# Redesigning a minibinder for ATP synthase subunit delta

The target is ATP synthase subunit delta from Cryomorphaceae.

Target sequence: MQQDSQVAIRYAKSLLDFALERKELEAVAADMALISQTCSNSKDLRQMLKSPIIKPEKKLTVIKEIFGGEIGSVTLNFLGVIAGKKRENILPEIANAFTTVYRKHLGIVSAEITSAVALSDNEREKAIAVVQGMGTGKVKLIEKIDKNIIGGFIIRVDDKQYDASVASRITALKRTFSKNHLQ

Starting binder: MSEEEKEEAKLKILIRVAKMLRRLARQFQIEMEKHDESGELNPEVKAKMKKELSKKMKKALRKAIKEILQQ

Predicted starting complex, target first:
């Protein structure tokens, strides 16, 4: 079970490297996202890919029939490679892993900012600077209004949270007294 | 109908449904990219778009099954 995930990551990294060499990274990323979403939405397709009864070349024929006119040659060649290695059964996992390694390669950080009222341009610039200080790369800012926020704003990056609200400062003091904070 | 003919028919249905889902996924990618570039894409809009996509996919699947059963 964990081996399929690690194998999928290795194939995804190889595809990333190859797409970079061919200068088709964005096209391959779009193709992998398309494959990932289509597989996610079709239980029958996922089951067909996992079938031990259907020969790999038949699975490849089906995959080409579904996607062949809609994906680029680099992606199409890659599908042939994984079928030749008898790894077509983990195509959905490979496509999902590619999205992850692709995002890491781009250094994209998505940040959700929650505030009581709409941010001013100055506040927005400050929020972007805070997120950029957390890592390198581009920042995609998502703004949200929550009237329950008492002054300031909350920044959520992936699964981490930075809270600059007045309520958060009071809560941090209470937390310090209530339990030992090692982080 | 032989077992081979039944299995081939099942694959044809699978391919037809998967092609419909692929087309919807592509259209969803295009719409998501347009809204992302405009700065209009927030979690609520994204969730609504995913909900509408799911409804369209269920409707397309039901329609595909009906057409196949009527043959």
């Amino acid at each position: 079970m964990q081996q399929d995930s690690q194998v999928a990551i290795r194939y995804a990294k190889s595809l990333l490297d190859f797409a970079l060499e061919r200068k088709e990274l964005e096209a391959v990323a779009a193709d992998m996202a398309l494959i990932s979403q289509t597989c996610s939405n079709s239980k029958d397709l996922r089951q067909m890919l996992k079938s031990p009864i259907i020969k790999p070349e038949k699975k490849l024929t089906v995959i080409k029939e579904i996607f062949g006119g809609e994906i680029g040659s680099v992606t199409l060649n890659f599908l042939g490679v994984i079928a030749g290695k008898k790894r077509e059964n983990i195509l959905p996992e490979i496509a999902n892993a590619f999205t992850t390694v692709y995002r890491k390669h781009l250094g994209i950080v998505s940040a959700e900012i929650t505030s009581a009222v709409a941010l001013s341009d100055n506040e927005r610039e400050k929020a972007i600077a805070v997120v950029q200080g957390m890592g390198t790369g581009k920042v995609k800012l998502i703004e949200k209004i929550d009237k329950n926020i008492i002054g300031g704003f909350i920044i959520r990056v992936d699964d981490k949270q930075y809270d600059a609200s007045v309520a958060s400062r009071i809560t941090a003091l209470k937390r310090t007294f209530s339990k030992n904070h090692l982080q | 109908m032989s077992e081979e003919e039944k299995e081939e028919a099942k694959l044809k249905i699978l391919i037809r449904v998967a092609k419909m889902l692929r087309r919807l996924a592509r259209q969803f990618q295009i719409e998501m990219e347009k809204h992302d570039e405009s700065g209009e894409l927030n979690p609520e809009v994204k969730a609504k778009m995913k909900k509408e996509l799911s409804k369209k996919m269920k409707k397309a699947l039901r329609k595909a099954i009906k057409e196949i059963l009527q043959q």

All structures and binding effects here are computed predictions, not laboratory measurements.

## Step 1: Leu41Phe

Problem: With Leu41Phe in its loop, is the binder predicted to hold the target as well as before?

Solution: Yes, about as well. Leucine has no stable contact with the target, while the larger phenylalanine reaches target Ile142. That hydrophobic touch apparently adds little, so the starting design remains the template, the best design so far and the basis for the next step.

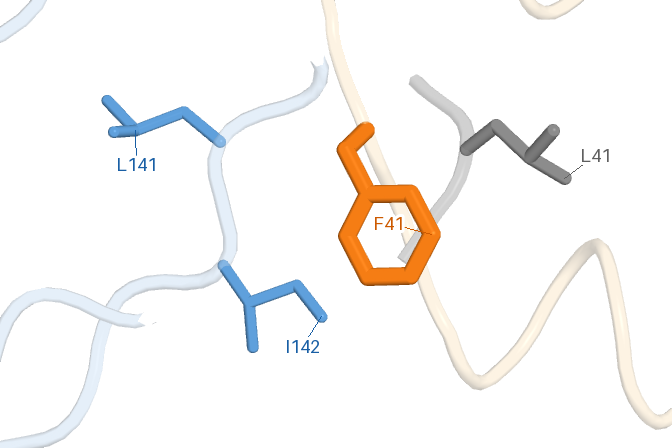
Leu41Phe beside target Leu141 and Ile142, with the old side chain gray, the new one orange and target residues blue. Each close-up shows one of several predicted models, with close polar atoms joined by dashes; the text goes by what most predictions agree on, which may be fewer bonds.

## Step 2: Gln29Met

Problem: Assume Gln29Met enters the binder's first helix. Is binding predicted to drop?

Solution: No, it is predicted to stay level. Methionine keeps glutamine's contact with target Leu34 and adds Ala33, but binder Arg26 loses its salt bridge to target Asp31. The changes may offset each other, and the template stands.

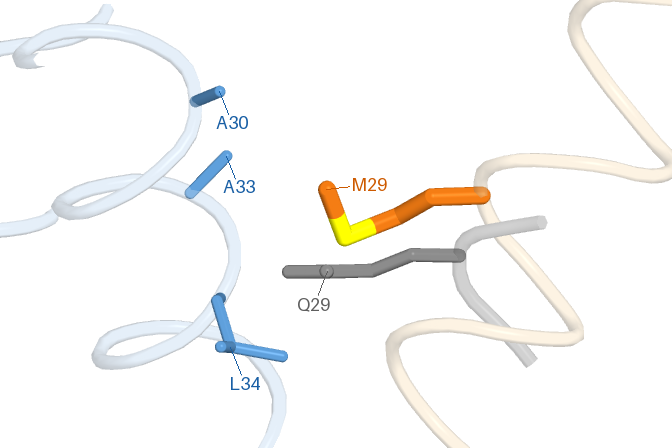
Gln29Met with target Ala30, Ala33 and Leu34.

## Step 3: Arg22Val

Problem: Is the predicted effect of Arg22Val, in the first helix, enhancing, neutral or detrimental?

Solution: Enhancing. Arginine lies against target Leu34, Phe67 and Glu70 and hydrogen-bonds to the backbone of Ile66. Valine gives up that bond, keeps the other contacts and adds target Thr38. A compact, nonpolar side chain probably suits this largely hydrophobic patch better than a long, charged one. Arg22Val joins the template.

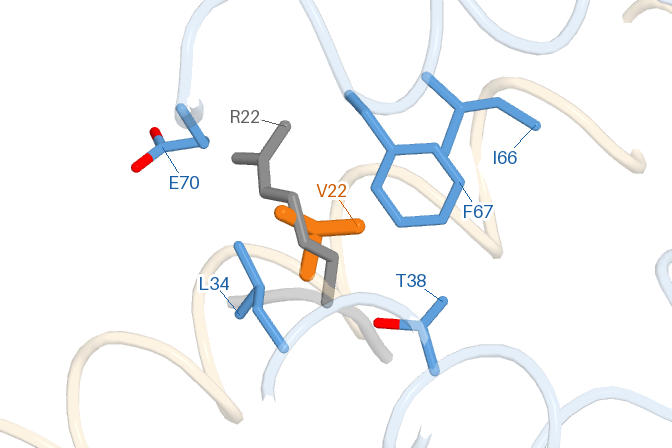
Arg22Val among target Leu34, Thr38, Ile66, Phe67 and Glu70.

## Step 4: Leu61Arg

Problem: Does the predicted grip on the target hold up with Leu61Arg in the second helix?

Solution: Yes, and it improves. Leucine makes no lasting target contact, whereas arginine forms a salt bridge with target Asp44. Its length and positive charge likely let it use an acidic partner that leucine cannot. The replacement is carried forward.

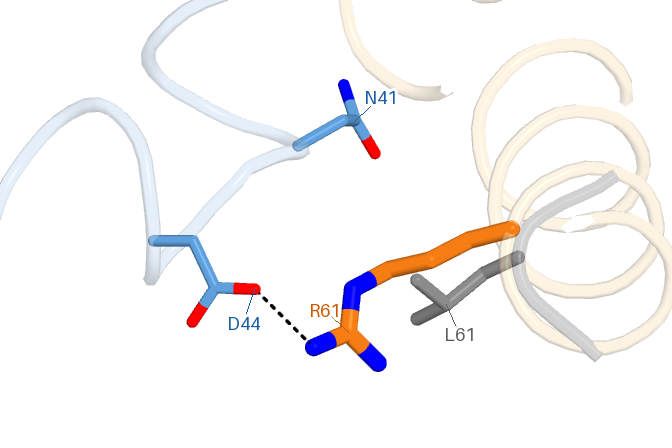
Leu61Arg near target Asn41 and Asp44.

## Step 5: Gln29Glu

Problem: Suppose the first helix takes Gln29Glu. Is binding expected to fall?

Solution: Yes, it is predicted to fall. In the template, glutamine touches target Ala30 and hydrogen-bonds to its backbone, but glutamate finds no stable partner. Its carboxylate cannot donate a hydrogen bond and may be unwelcome near target Asp31. The template keeps glutamine.

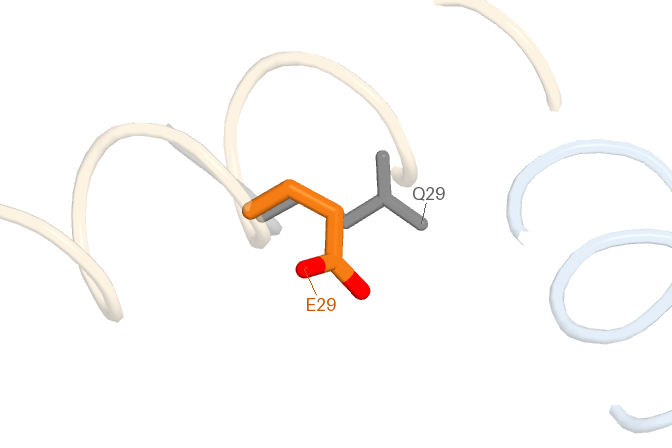
Gln29Glu, with the old binder overlaid on the new pose and no target residue near enough to draw.

## Step 6: Arg26Lys + Ser54Gln

Problem: How does Arg26Lys + Ser54Gln, one replacement in each helix, affect predicted affinity?

Solution: The effect is neutral. Lysine retains arginine's contact with target Leu34 and its hydrogen bond to the Glu70 backbone, but loses the salt bridges to Asp31 and Glu70, suggesting these are dispensable. Glutamine, like serine, only grazes target Asn41. Neither replacement is kept.

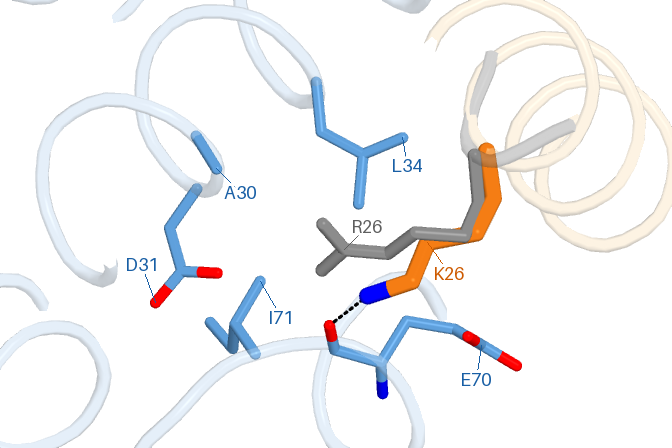
Arg26Lys with target Ala30, Asp31, Leu34, Glu70 and Ile71.

## Step 7: Ser54Ala

Problem: With Ser54Ala in the second helix, does the binder hold on as well in the model?

Solution: Yes, predicted binding is about the same. Both side chains merely brush target Asn41, so the serine hydroxyl seems to contribute little. Binder Leu21 also loses touch with target Ser42, at no evident cost. The template is unchanged.

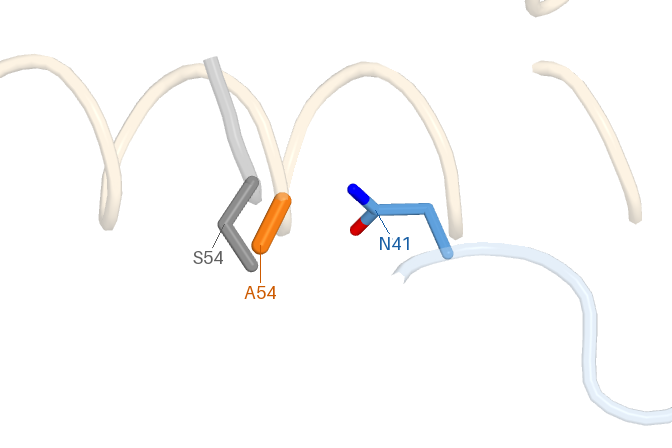
Ser54Ala beside target Asn41.

## Step 8: Leu21His + His35Ala

Problem: Assume the first helix receives Leu21His + His35Ala. Is binding predicted to weaken?

Solution: No, it is predicted to strengthen. Leucine contacts target Asn41 and Ser42, while histidine rests against Ser42 alone, and its polar ring may suit these polar surroundings. Binder position 35 stays clear of the target. Among other shifts, binder Phe28 now meets target Gln37. Neither replacement can be credited separately, and both enter the template.

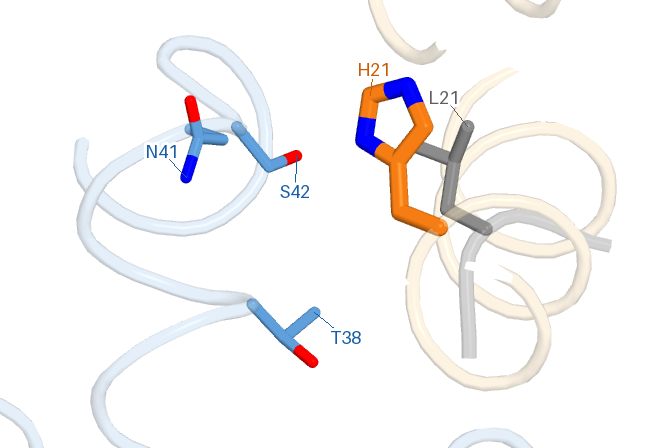
Leu21His with target Thr38, Asn41 and Ser42.

## Step 9: Val17Ile + Leu53Met + Met57Phe

Problem: Classify the predicted effect of Val17Ile + Leu53Met + Met57Phe, spanning both helices: enhancing, neutral or detrimental?

Solution: Neutral. Isoleucine just reaches target Asp44, while binder positions 53 and 57 keep their respective partners, target Gln37 and Asn41. Binder His21 gains a hydrogen bond to target Ser42, but binder Arg61 comes close to the similarly charged target Lys43. Gains and losses may cancel, and the template stays.

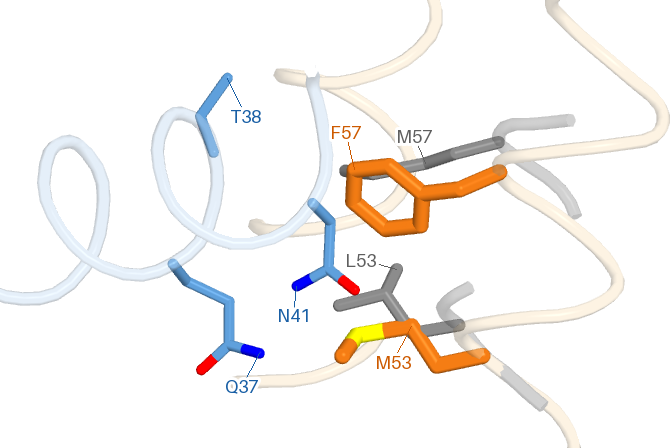
Leu53Met + Met57Phe with target Gln37, Thr38 and Asn41.

## Step 10: His21Asn

Problem: Is a binder with His21Asn in the first helix expected to hold on as well as the template?

Solution: No, it is predicted to hold less well. Histidine sits against target Ser42, whereas the smaller asparagine only skims Thr38, Asn41 and Ser42. Polarity alone seems insufficient, and the site probably needs some bulk. Histidine stays.

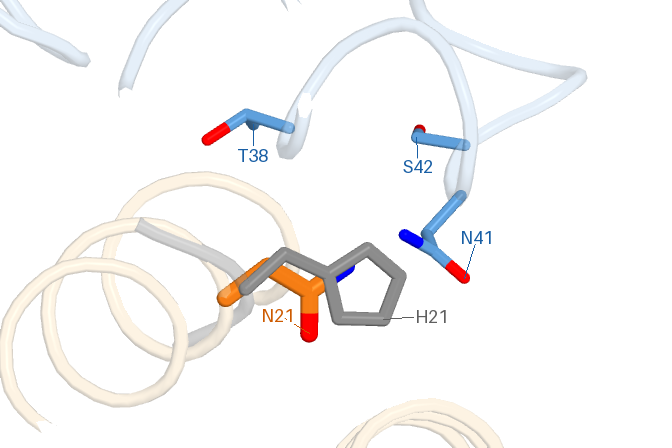
His21Asn near target Thr38, Asn41 and Ser42.

## Step 11: Ala25Val + Met57Phe

Problem: Suppose Ala25Val + Met57Phe is introduced, one in each helix. Does predicted binding drop?

Solution: Yes, it drops. Valine extends alanine's contact with target Gln37 to Leu34 and Thr38, and phenylalanine keeps methionine's contact with target Asn41. However, binder Gln29 loses target Ala30 and Leu34, and binder Leu53 loses target Gln37. The combined bulk may displace these neighbors. The pair is set aside.

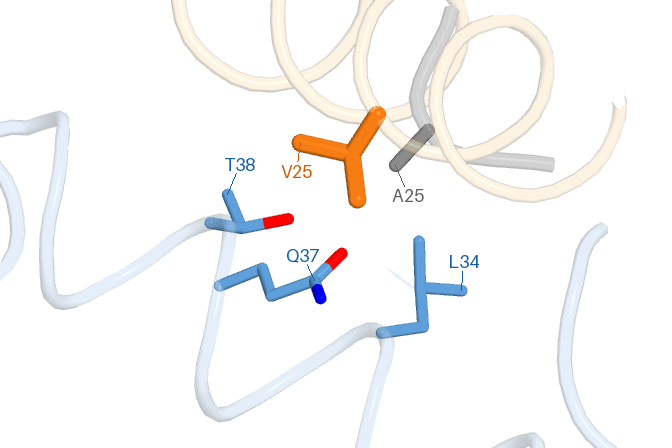
Ala25Val with target Leu34, Gln37 and Thr38.

## Step 12: Met20Tyr + Leu24Ala + Ala25Val

Problem: What does Met20Tyr + Leu24Ala + Ala25Val, all in the first helix, do to predicted affinity?

Solution: The result is neutral. Binder positions 20 and 24 have no stable target contact before or after, and valine adds target Leu34 to Gln37. Binder Gln29 moves its hydrogen bond from the backbone of target Ala30 to that of Ala33, and binder His21 bonds to target Ser42. Valine thus seems tolerable in some company, but the template is retained.

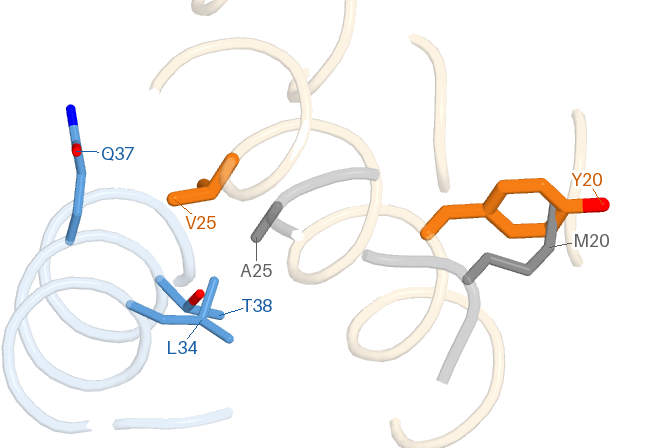
Ala25Val + Met20Tyr with target Leu34, Gln37 and Thr38.

## Step 13: His21Thr + Ser54Ile + Met57Thr

Problem: With His21Thr + Ser54Ile + Met57Thr across the two helices, is predicted binding maintained?

Solution: No, it weakens. Binder position 21 trades target Ser42 for Thr38. Threonine at 57 scarcely reaches target Asn41, which methionine lay against, and position 54 remains marginal. Shortening the side chains at 21 and 57 plausibly loosens the fit, though no single replacement can be blamed. None is kept.

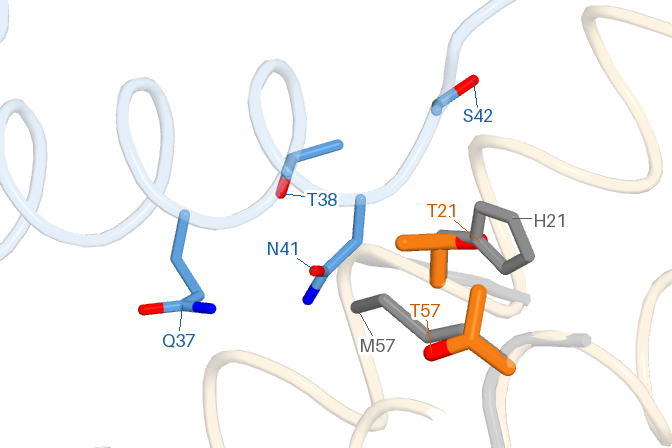
His21Thr + Met57Thr with target Gln37, Thr38, Asn41 and Ser42.

## Step 14: Gln29Asn + Met57Phe + Lys58Arg

Problem: Assume Gln29Asn + Met57Phe + Lys58Arg is introduced across both helices. Is binding predicted to drop?

Solution: No, it is predicted to rise. Asparagine hydrogen-bonds to the backbone of target Ala33 and touches Gln37, replacing glutamine's contacts with Ala30 and Leu34. Phenylalanine now covers target Thr38 and Ser42 as well as Asn41, while binder position 58 makes no stable target contact. Binder His21 also bonds to target Ser42, and binder Ala25 reaches target Thr38.

Met57Phe brought no net gain in steps 9 and 11, so the combination may be what matters. All three replacements join the template.

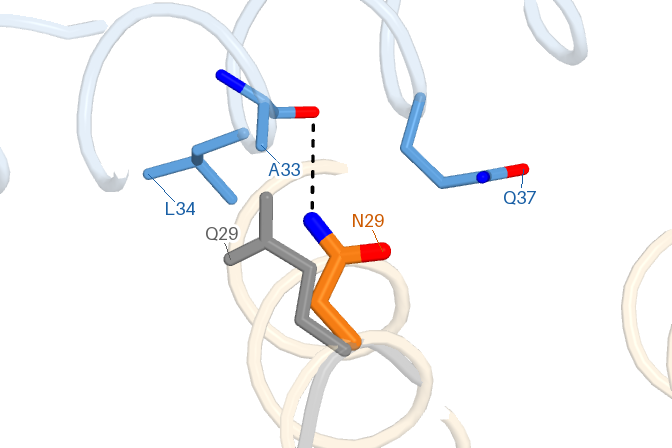
Gln29Asn with target Ala33, Leu34 and Gln37, the old binder overlaid on the new pose.

## Step 15: Ala9Arg + Lys19Arg

Problem: Is Ala9Arg + Lys19Arg, in the first helix, predicted to be enhancing, neutral or detrimental?

Solution: Neutral. Binder position 9 stays out of contact. At 19, lysine leans on target Glu65, whereas arginine hydrogen-bonds to that residue's backbone and touches Ile66. Either long, basic side chain appears to serve, and the template is unchanged.

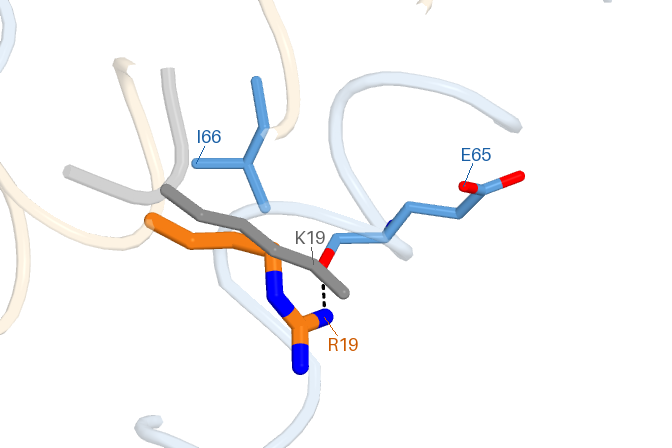
Lys19Arg with target Glu65 and Ile66.

## Step 16: Glu31Leu

Problem: With Glu31Leu in the first helix, is the binder expected to hold on as well as before?

Solution: No, predicted binding is far weaker. Neither side chain has a stable target contact, so direct interactions do not explain the loss. Binder His21 loses its hydrogen bond to target Ser42, and binder Ala25 and Phe28 lose target Thr38 and Gln37, respectively, hinting at a shifted pose. Glutamate stays.

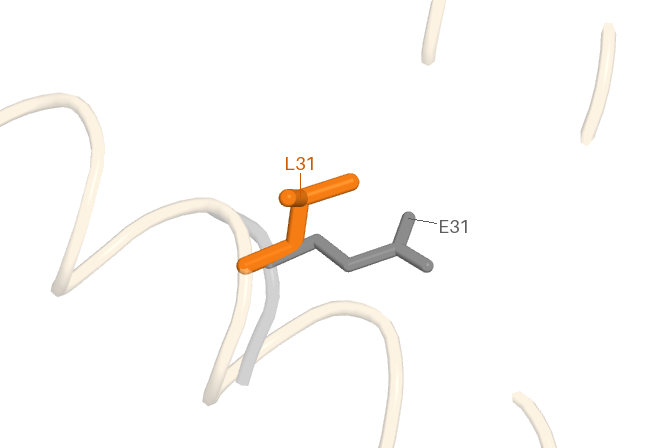
Glu31Leu, with the old binder overlaid on the new pose and no target residue within drawing range.

## Step 17: Ala25Pro

Problem: Suppose the first helix takes Ala25Pro. Is binding predicted to fall?

Solution: Yes, it is predicted to fall sharply. Alanine nestles against target Gln37 and Thr38, while proline only grazes Gln37. Binder His21 loses its bond to target Ser42, and binder Arg26 and Phe28 lose target Leu34 and Gln37, respectively. Proline lacks the backbone NH that a helix uses for hydrogen bonding and probably distorts this stretch. Alanine stays.

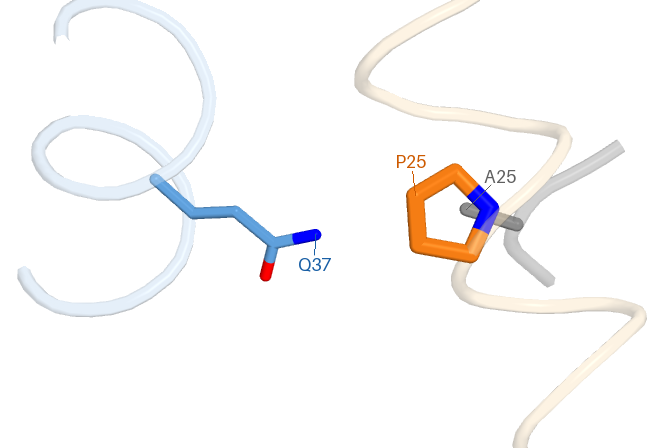
Ala25Pro beside target Gln37, with the old binder overlaid on the new pose.

## What this target wants

The best design comes from step 14 and carries Leu21His + Arg22Val + Gln29Asn + His35Ala + Met57Phe + Lys58Arg + Leu61Arg. It is predicted to bind far better than the starting design, with a confidently modelled interface.

Final binder: MSEEEKEEAKLKILIRVAKMHVRLARQFNIEMEKADESGELNPEVKAKMKKELSKKFRKARRKAIKEILQQ

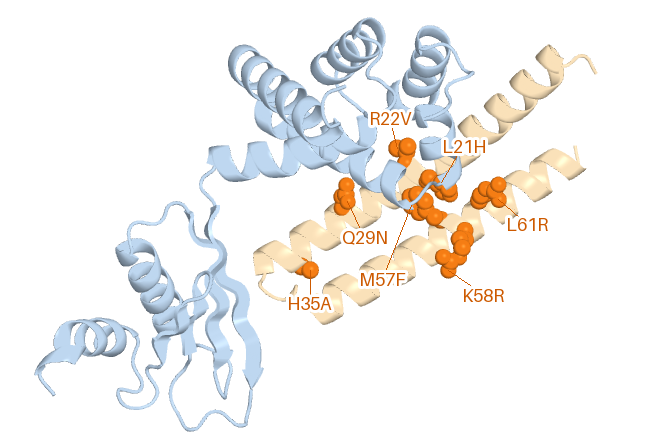
The final complex, with the target pale blue, the binder pale orange and side chains that differ from the start as orange spheres.

The predictions favor a nonpolar face on the binder's first helix, with compact Val22 against target Leu34, Thr38 and Phe67. Binder Leu11, Leu14, Ile15 and Ala18, never varied here, continue that face over target Leu45, Met48, Val62 and Ile66.

Along target residues 33 to 42, the favored binder has histidine at 21 bonding to Ser42, a small alanine at 25 and a neutral hydrogen-bond donor at 29. Binder Phe28, Leu53 and Phe57 cover target Gln37 and Asn41 between them.

Among charged contacts, the predictions favor binder Arg61 paired with target Asp44. Binder Glu8 and Asp36 form untested salt bridges to target Lys58 and Lys140, respectively, while those of binder Arg26 appear expendable.

In the binder, the predictions argue against glutamate at 29, asparagine at 21, threonines at 21 and 57 alongside Ile54, and Val25 paired with Phe57. They argue most strongly against proline at 25 and leucine in place of Glu31, even though that glutamate has no stable contact with the target.